# Nanobody substitutions against an Imm33 domain-containing protein

The target is an immunity protein Imm33 domain-containing protein from Bacteroidota.

Target sequence: MSKKDFVNNLNTAVFTTKYILNKNSPILYVYHYEEDGAWEFSGMETDINEDDYRVLSLEEIINIDSSVLKIISMEMGYYAKRESREAEWIINKILY

Starting nanobody: QLQLVESGGGLVQAGGSMRLSCAASGSISGYVMGWHRQAPGKQRELVAAIWGSVTDYDDSVKGRFTISRDNTKNTVYLQMNSLKVEDTAVYYCARLSTGGDSSGNYWGQGTQVTVSS

Modelled complex:
Amino acid sequence: MSKKDFVNNLNTAVFTTKYILNKNSPILYVYHYEEDGAWEFSGMETDINEDDYRVLSLEEIINIDSSVLKIISMEMGYYAKRESREAEWIINKILY
Amino acid sequence: QLQLVESGGGLVQAGGSMRLSCAASGSISGYVMGWHRQAPGKQRELVAAIWGSVTDYDDSVKGRFTISRDNTKNTVYLQMNSLKVEDTAVYYCARLSTGGDSSGNYWGQGTQVTVSS
Repeated sequence: MSKKDFVNNLNTAVFTTKYILNKNSPILYVYHYEEDGAWEFSGMETDINEDDYRVLSLEEIINIDSSVLKIISMEMGYYAKRESREAEWIINKILY
Repeated sequence: QLQLVESGGGLVQAGGSMRLSCAASGSISGYVMGWHRQAPGKQRELVAAIWGSVTDYDDSVKGRFTISRDNTKNTVYLQMNSLKVEDTAVYYCARLSTGGDSSGNYWGQGTQVTVSS
């Protein structure tokens, strides 16, 4: 049970937006928060309301956008950003 | 504890093909597996990654390289076609952690691929 659940860390709940789910935007920003290990995936929208957030599995995010595999090992406390779906990820430490 | 052993590397002419294999001493099912490469004087870079049937590639190898896996044999493959001199590197197989715990990553010892003009 726990071994299968560990192997499927990709079942971990993550935050995204309805804009990602509805394919209105590609994934352009990925945060891996240090405090709780949460993942957040967002796109081109700069003004996201609380009601626009959605919870998915990391697995579901990868099925939406396979380029997430390139940053799957990004450590907590870092974020990745890119200019477009086709651009390379740029990884930086999260500054508070 | 998990061991990853790469094989299939060697010398090949530009334009040629080569298939790399990565045998795991334990299960790779449910894990993200990757091929990385390191050319002399450069940093190790991700070439291809696979999880289930989902794959992704570095732009420099898209259309030329194919990652695949056989979970019943605990083996990951990298089919490399239309090889270029720039593909010369040591190629490493990896089982990648998804929880931010770098101690969960496992690396093979690497196999040399040399592409001659």

All structures and outcomes here come from computation, not from experiment.

## 1. L96T

L96, in the binder's CDR3, rests against target I72. With threonine there, the design ranks lower than the start, which remains the parent sequence. The variant cannot be placed reliably on the target, but a shorter, more polar side chain probably covers I72 less well.

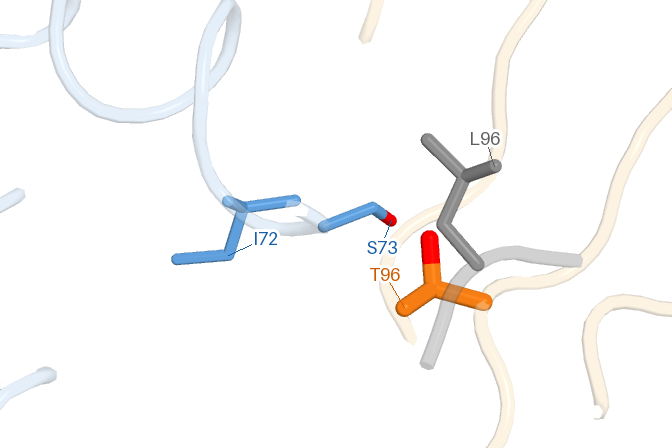
L96T laid onto the parent's pose near target I72 and S73, with the old side chain gray, the new one orange and target residues blue. Here and below, any dashes link polar atoms that lie close in one sampled model; the discussion ignores those that don't recur across predictions.

## 2. T98V

This step puts valine in place of CDR3's T98, which only grazes target L10, W39 and I72. The design is predicted to bind far more tightly and becomes the parent sequence. V98 packs against target L10 and I72, while binder G99 gains a backbone-to-backbone hydrogen bond with target I72 and binder D56 bonds to the backbone of target S67. Swapping a hydroxyl for a methyl preserves the shape and likely suits this hydrophobic patch.

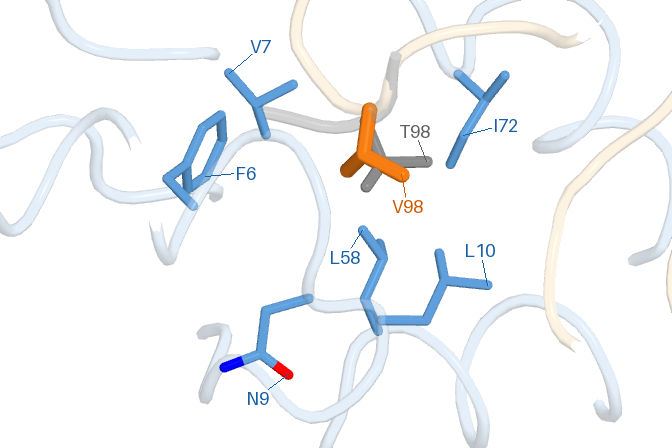
T98V with target V7, N9, L10, L58 and I72.

## 3. Y57W

Tryptophan replaces Y57 of CDR2, whose backbone hydrogen-bonds to target K70. The modelled interaction gets weaker, so tyrosine stays. W57 loses the bond and hardly reaches K70, suggesting that the larger ring shifts the backbone. Binder K62 no longer lies near the like-charged K70, but that does not compensate.

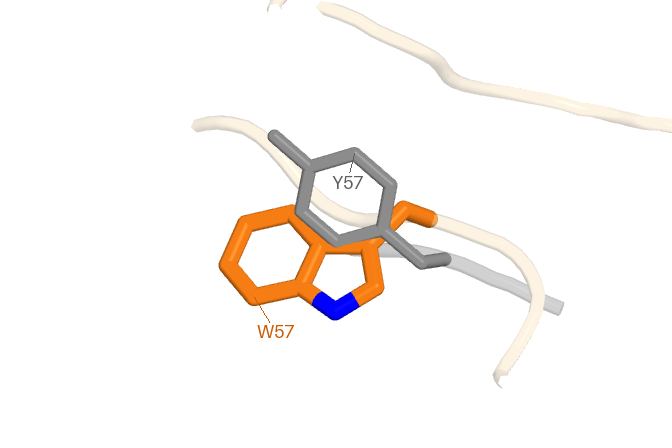
Y57W, with no target residue near enough to draw.

## 4. V32M

V32 in CDR1 sits against target L69 and I72. Methionine here ranks far lower and is dropped. No dependable binding arrangement emerges, perhaps because the longer chain does not fit the space that valine occupies.

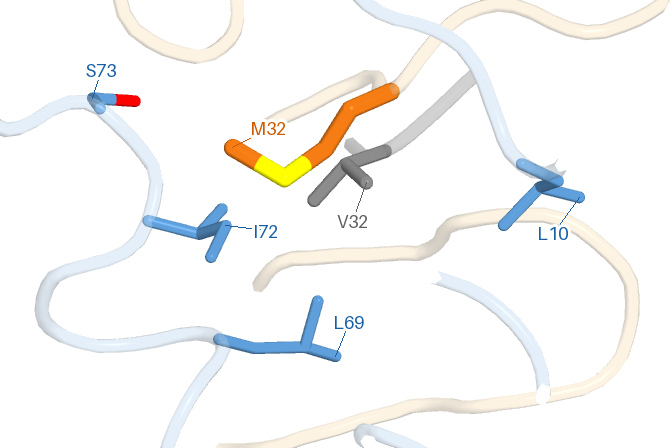
V32M with target L10, L69, I72 and S73.

## 5. V32I

The same binder valine, touching target L69 and I72, now becomes isoleucine. This variant is predicted to bind more weakly, and V32 is retained. I32 keeps both contacts and adds target L10, so the contacts alone do not explain the loss. Together with methionine, it suggests limited room here.

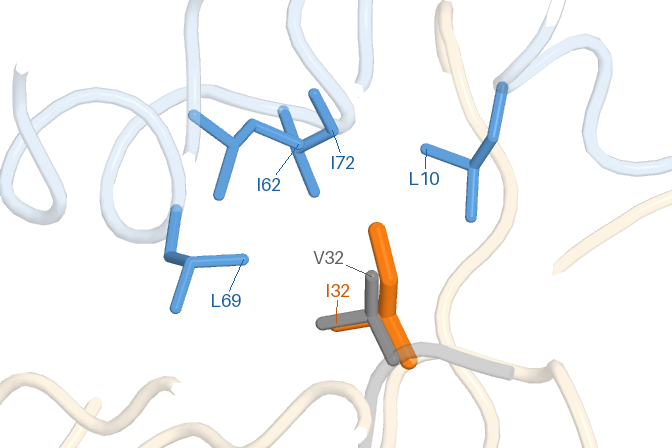
V32I with target L10, I62, L69 and I72.

## 6. G99T

G99 of CDR3 shares a backbone hydrogen bond with target I72. Substituting threonine makes the modelled interaction far weaker, and the parent sequence stands. The variant's placement is uncertain. The loop may need a conformation or a close approach that a side chain prevents.

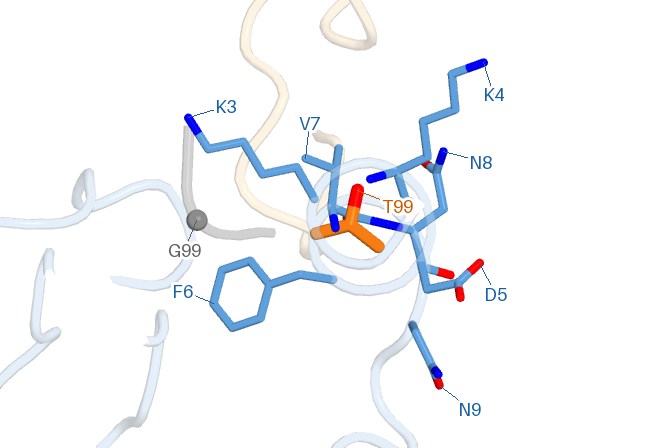
G99T laid onto the parent's pose, beside target K3 through N9.

## 7. D101Q

Glutamine replaces CDR3's D101, which just brushes target K3. The ranking is about the same, and the substitution is not kept. Q101 lightly touches target N9 and M76, and binder V98 gains packing against N9. The negative charge at 101 seems to matter little.

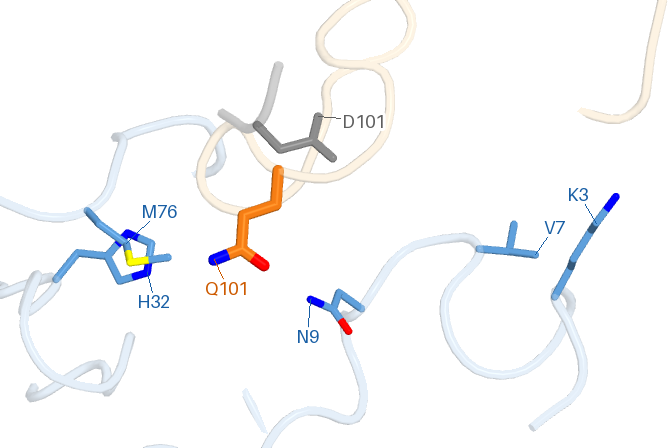
D101Q with target K3, V7, N9, H32 and M76.

## 8. G99D

Binder G99, backbone-bonded to target I72, is changed to aspartate. The design ranks far lower, so glycine remains. As with threonine, there is no trustworthy model of the complex. Similar losses with a neutral and a charged residue point to a need for glycine's small size or flexibility.

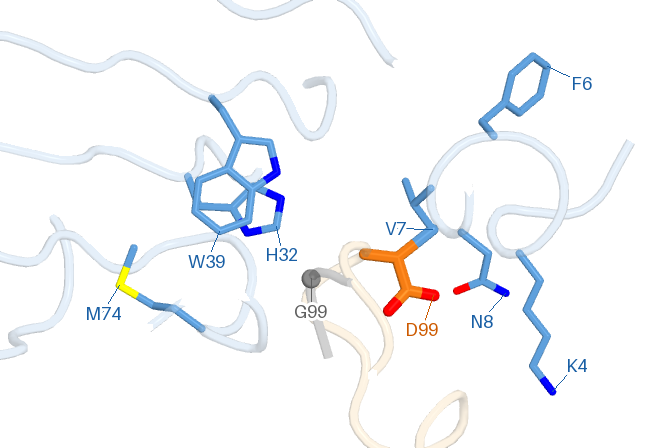
G99D with target K4, F6, V7, N8, W39 and M74.

## 9. S97N

S97 in CDR3 hydrogen-bonds through its backbone to target S73. With asparagine, the nanobody is predicted to bind more weakly, and serine stays. N97 preserves that bond, but binder D56 loses its bond to the backbone of target S67. The longer side chain may slightly alter how the binder sits.

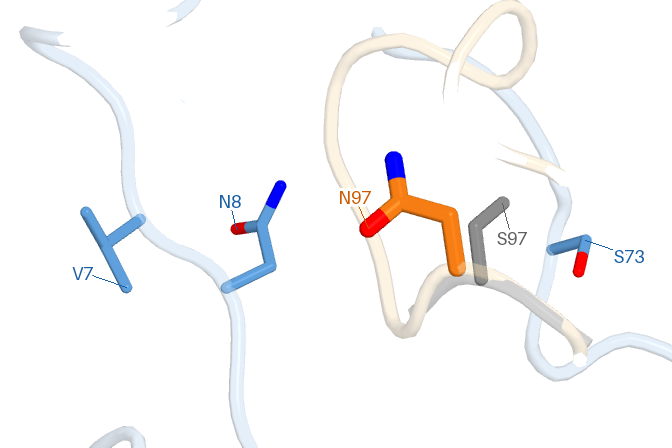
S97N with target V7, N8 and S73.

## 10. D56L

Leucine replaces D56 of CDR2, which forms a salt bridge with target K70, hydrogen-bonds to target S66 and the S67 backbone, and packs against these residues. The modelled interaction gets far weaker, and the substitution is discarded. The new contacts cannot be assigned with confidence. Leucine is similar in size but has no charge or side-chain hydrogen bonding, which likely accounts for the loss.

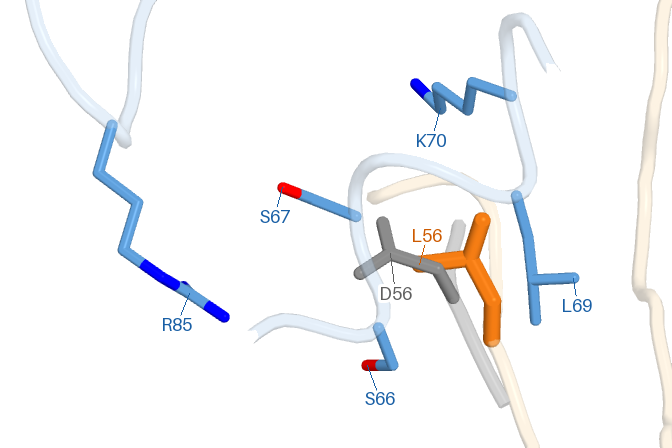
D56L with target S66, S67, L69, K70 and R85.

## 11. W51L

W51 in CDR2 lies against target L10, E59 and I62. Leucine at this position ranks higher and joins T98V in the parent sequence. L51 keeps the hydrophobic partners L10 and I62 but no longer packs against the charged E59. A smaller aliphatic group may fit this surface more easily, even though binder D56 loses its bond to the target S67 backbone.

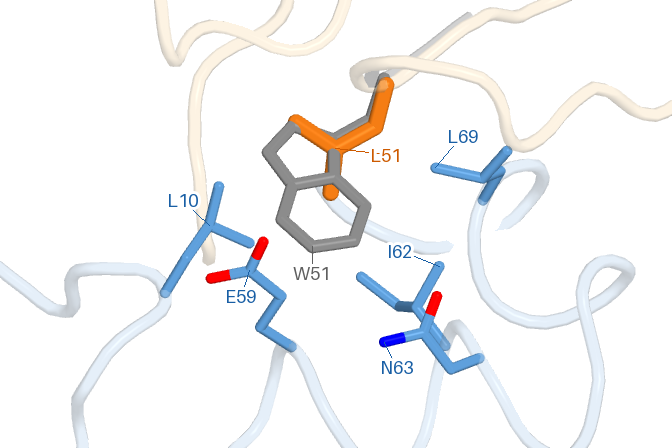
W51L with target L10, E59, I62, N63 and L69.

## 12. D101G

In the current parent sequence, binder D101 makes only glancing contact with target K4. Changed to glycine, the design is predicted to bind more tightly, and the substitution is carried forward. G101 forms a backbone-to-backbone hydrogen bond with target S73, and binder D56 regains its bond to the target S67 backbone. Since removing the charge with glutamine makes little difference, backbone freedom is the likelier cause.

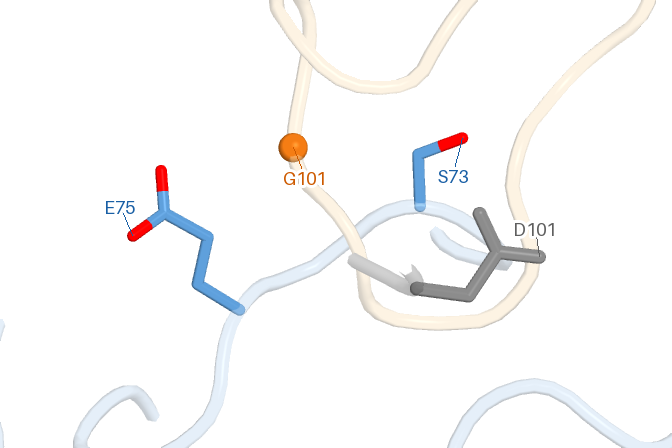
D101G near target S73 and E75, with the earlier binder laid onto the new pose.

## 13. G100S

Serine takes the place of CDR3's G100, which skims target S73 and E75. The modelled interaction is essentially unchanged, and glycine is kept. S100 hydrogen-bonds to the backbone of target K3. That gain may be offset as binder V98 loses its packing against target N8 and binder K62 approaches the like-charged target K70.

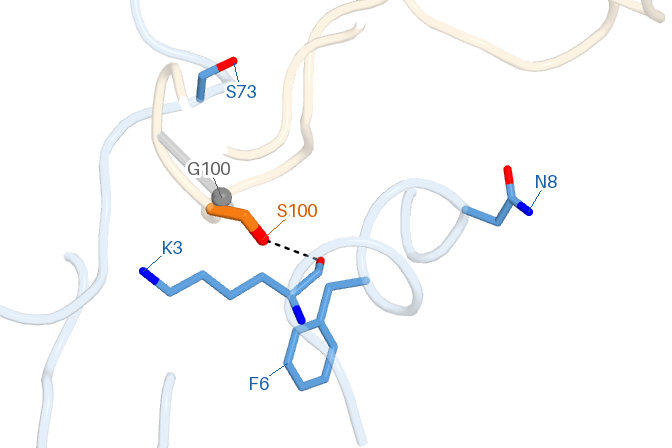
G100S with target K3, F6, N8 and S73.

## 14. S97T

Binder S97 now hydrogen-bonds to target S73 through both backbone and side chain. Threonine ranks about level with it and is not adopted. T97 keeps only the backbone bond, while binder V98 gains packing against target W39 and L58, possibly an even trade. A compact hydroxyl residue appears to fit here better than asparagine.

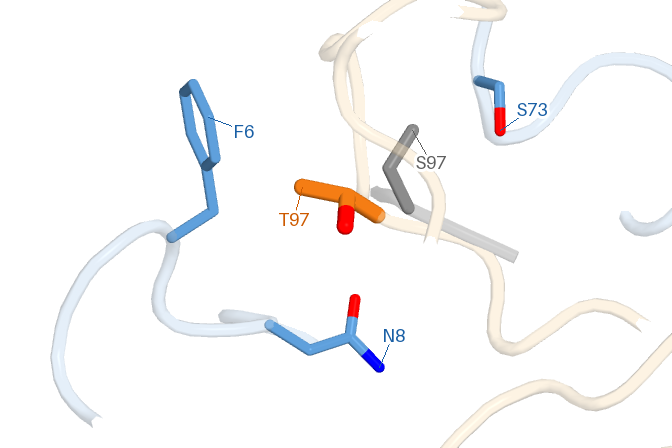
S97T with target F6, N8 and S73.

## 15. D56E

This step lengthens binder D56 to glutamate. The aspartate touches target L69, hydrogen-bonds to target S66 and the S67 backbone, and pairs with target K70. Predicted binding stays about the same, so the parent sequence is unchanged.

E56 retains the packing, the S66 bond and the salt bridge, but not the S67 bond. Elsewhere in the binder, D59 gains a salt bridge with target K70, K62 comes near that same lysine, and T55 loses its backbone bond to target S66. Set against leucine, this suggests that the carboxylate matters more than its exact reach.

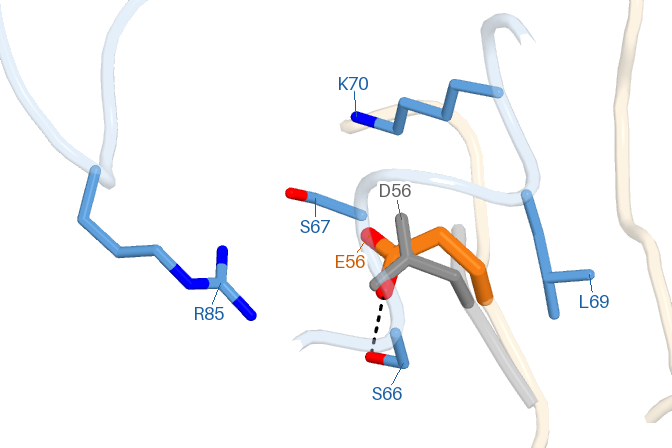
D56E with target S66, S67, L69, K70 and R85.

## 16. G100N

Binder G100, in faint contact with target S73 and E75, becomes asparagine. The ranking hardly moves, and glycine stays. N100 makes a backbone-to-backbone hydrogen bond with S73, while binder D56 loses its bond to the target S67 backbone. As with serine, a local gain may be cancelled elsewhere.

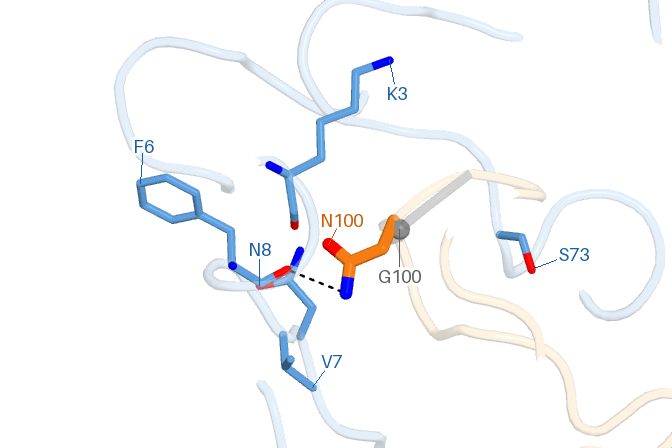
G100N with target K3, F6, V7, N8 and S73.

## 17. V98N

Asparagine replaces binder V98, which nestles against target N8, L10 and I72. The variant is predicted to bind more weakly and is set aside. N98 only brushes target N8, N9, T12, W39, L58 and I72. Like the original threonine, it is probably too polar to settle against this patch.

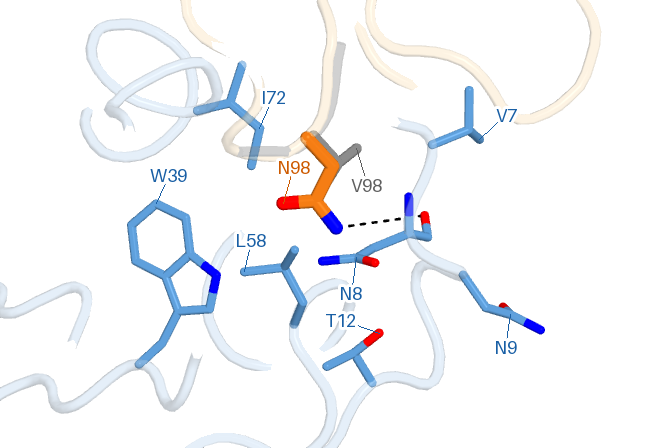
V98N with target N8, N9, T12, W39, L58 and I72.

## The highest-ranked design

The best design carries W51L+T98V+D101G. It ranks far higher than the start, and its interface is predicted with confidence.

Final nanobody: QLQLVESGGGLVQAGGSMRLSCAASGSISGYVMGWHRQAPGKQRELVAAILGSVTDYDDSVKGRFTISRDNTKNTVYLQMNSLKVEDTAVYYCARLSVGGGSSGNYWGQGTQVTVSS

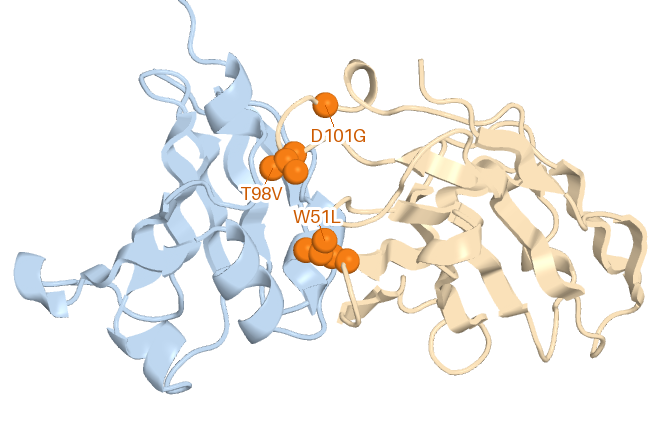
The final complex, with the target pale blue, the binder pale orange and the side chains that differ from the start as orange spheres.

## What this target wants from a binder

The predictions favor modestly sized aliphatic side chains against the target's hydrophobic L10, I62, L69 and I72, supplied by binder V32, L51, L96 and V98. Valine at 98 gives the largest gain. Extra bulk at 32 or 51 ranks lower, as do polar residues at 96 or 98.

Beside target S66 and K70, they favor an acidic residue at binder position 56, where aspartate and glutamate both serve and leucine is strongly disfavored. Next door, tyrosine at 57 preserves a backbone bond that tryptophan loses.

Along target I72 and S73, the modelled interface relies on CDR3 backbone hydrogen bonds. The predictions favor serine or threonine over asparagine at binder position 97, and glycine at 99 and 101. Position 100 tolerates serine or asparagine, whereas a side chain at 99, judging by threonine and aspartate, is best avoided.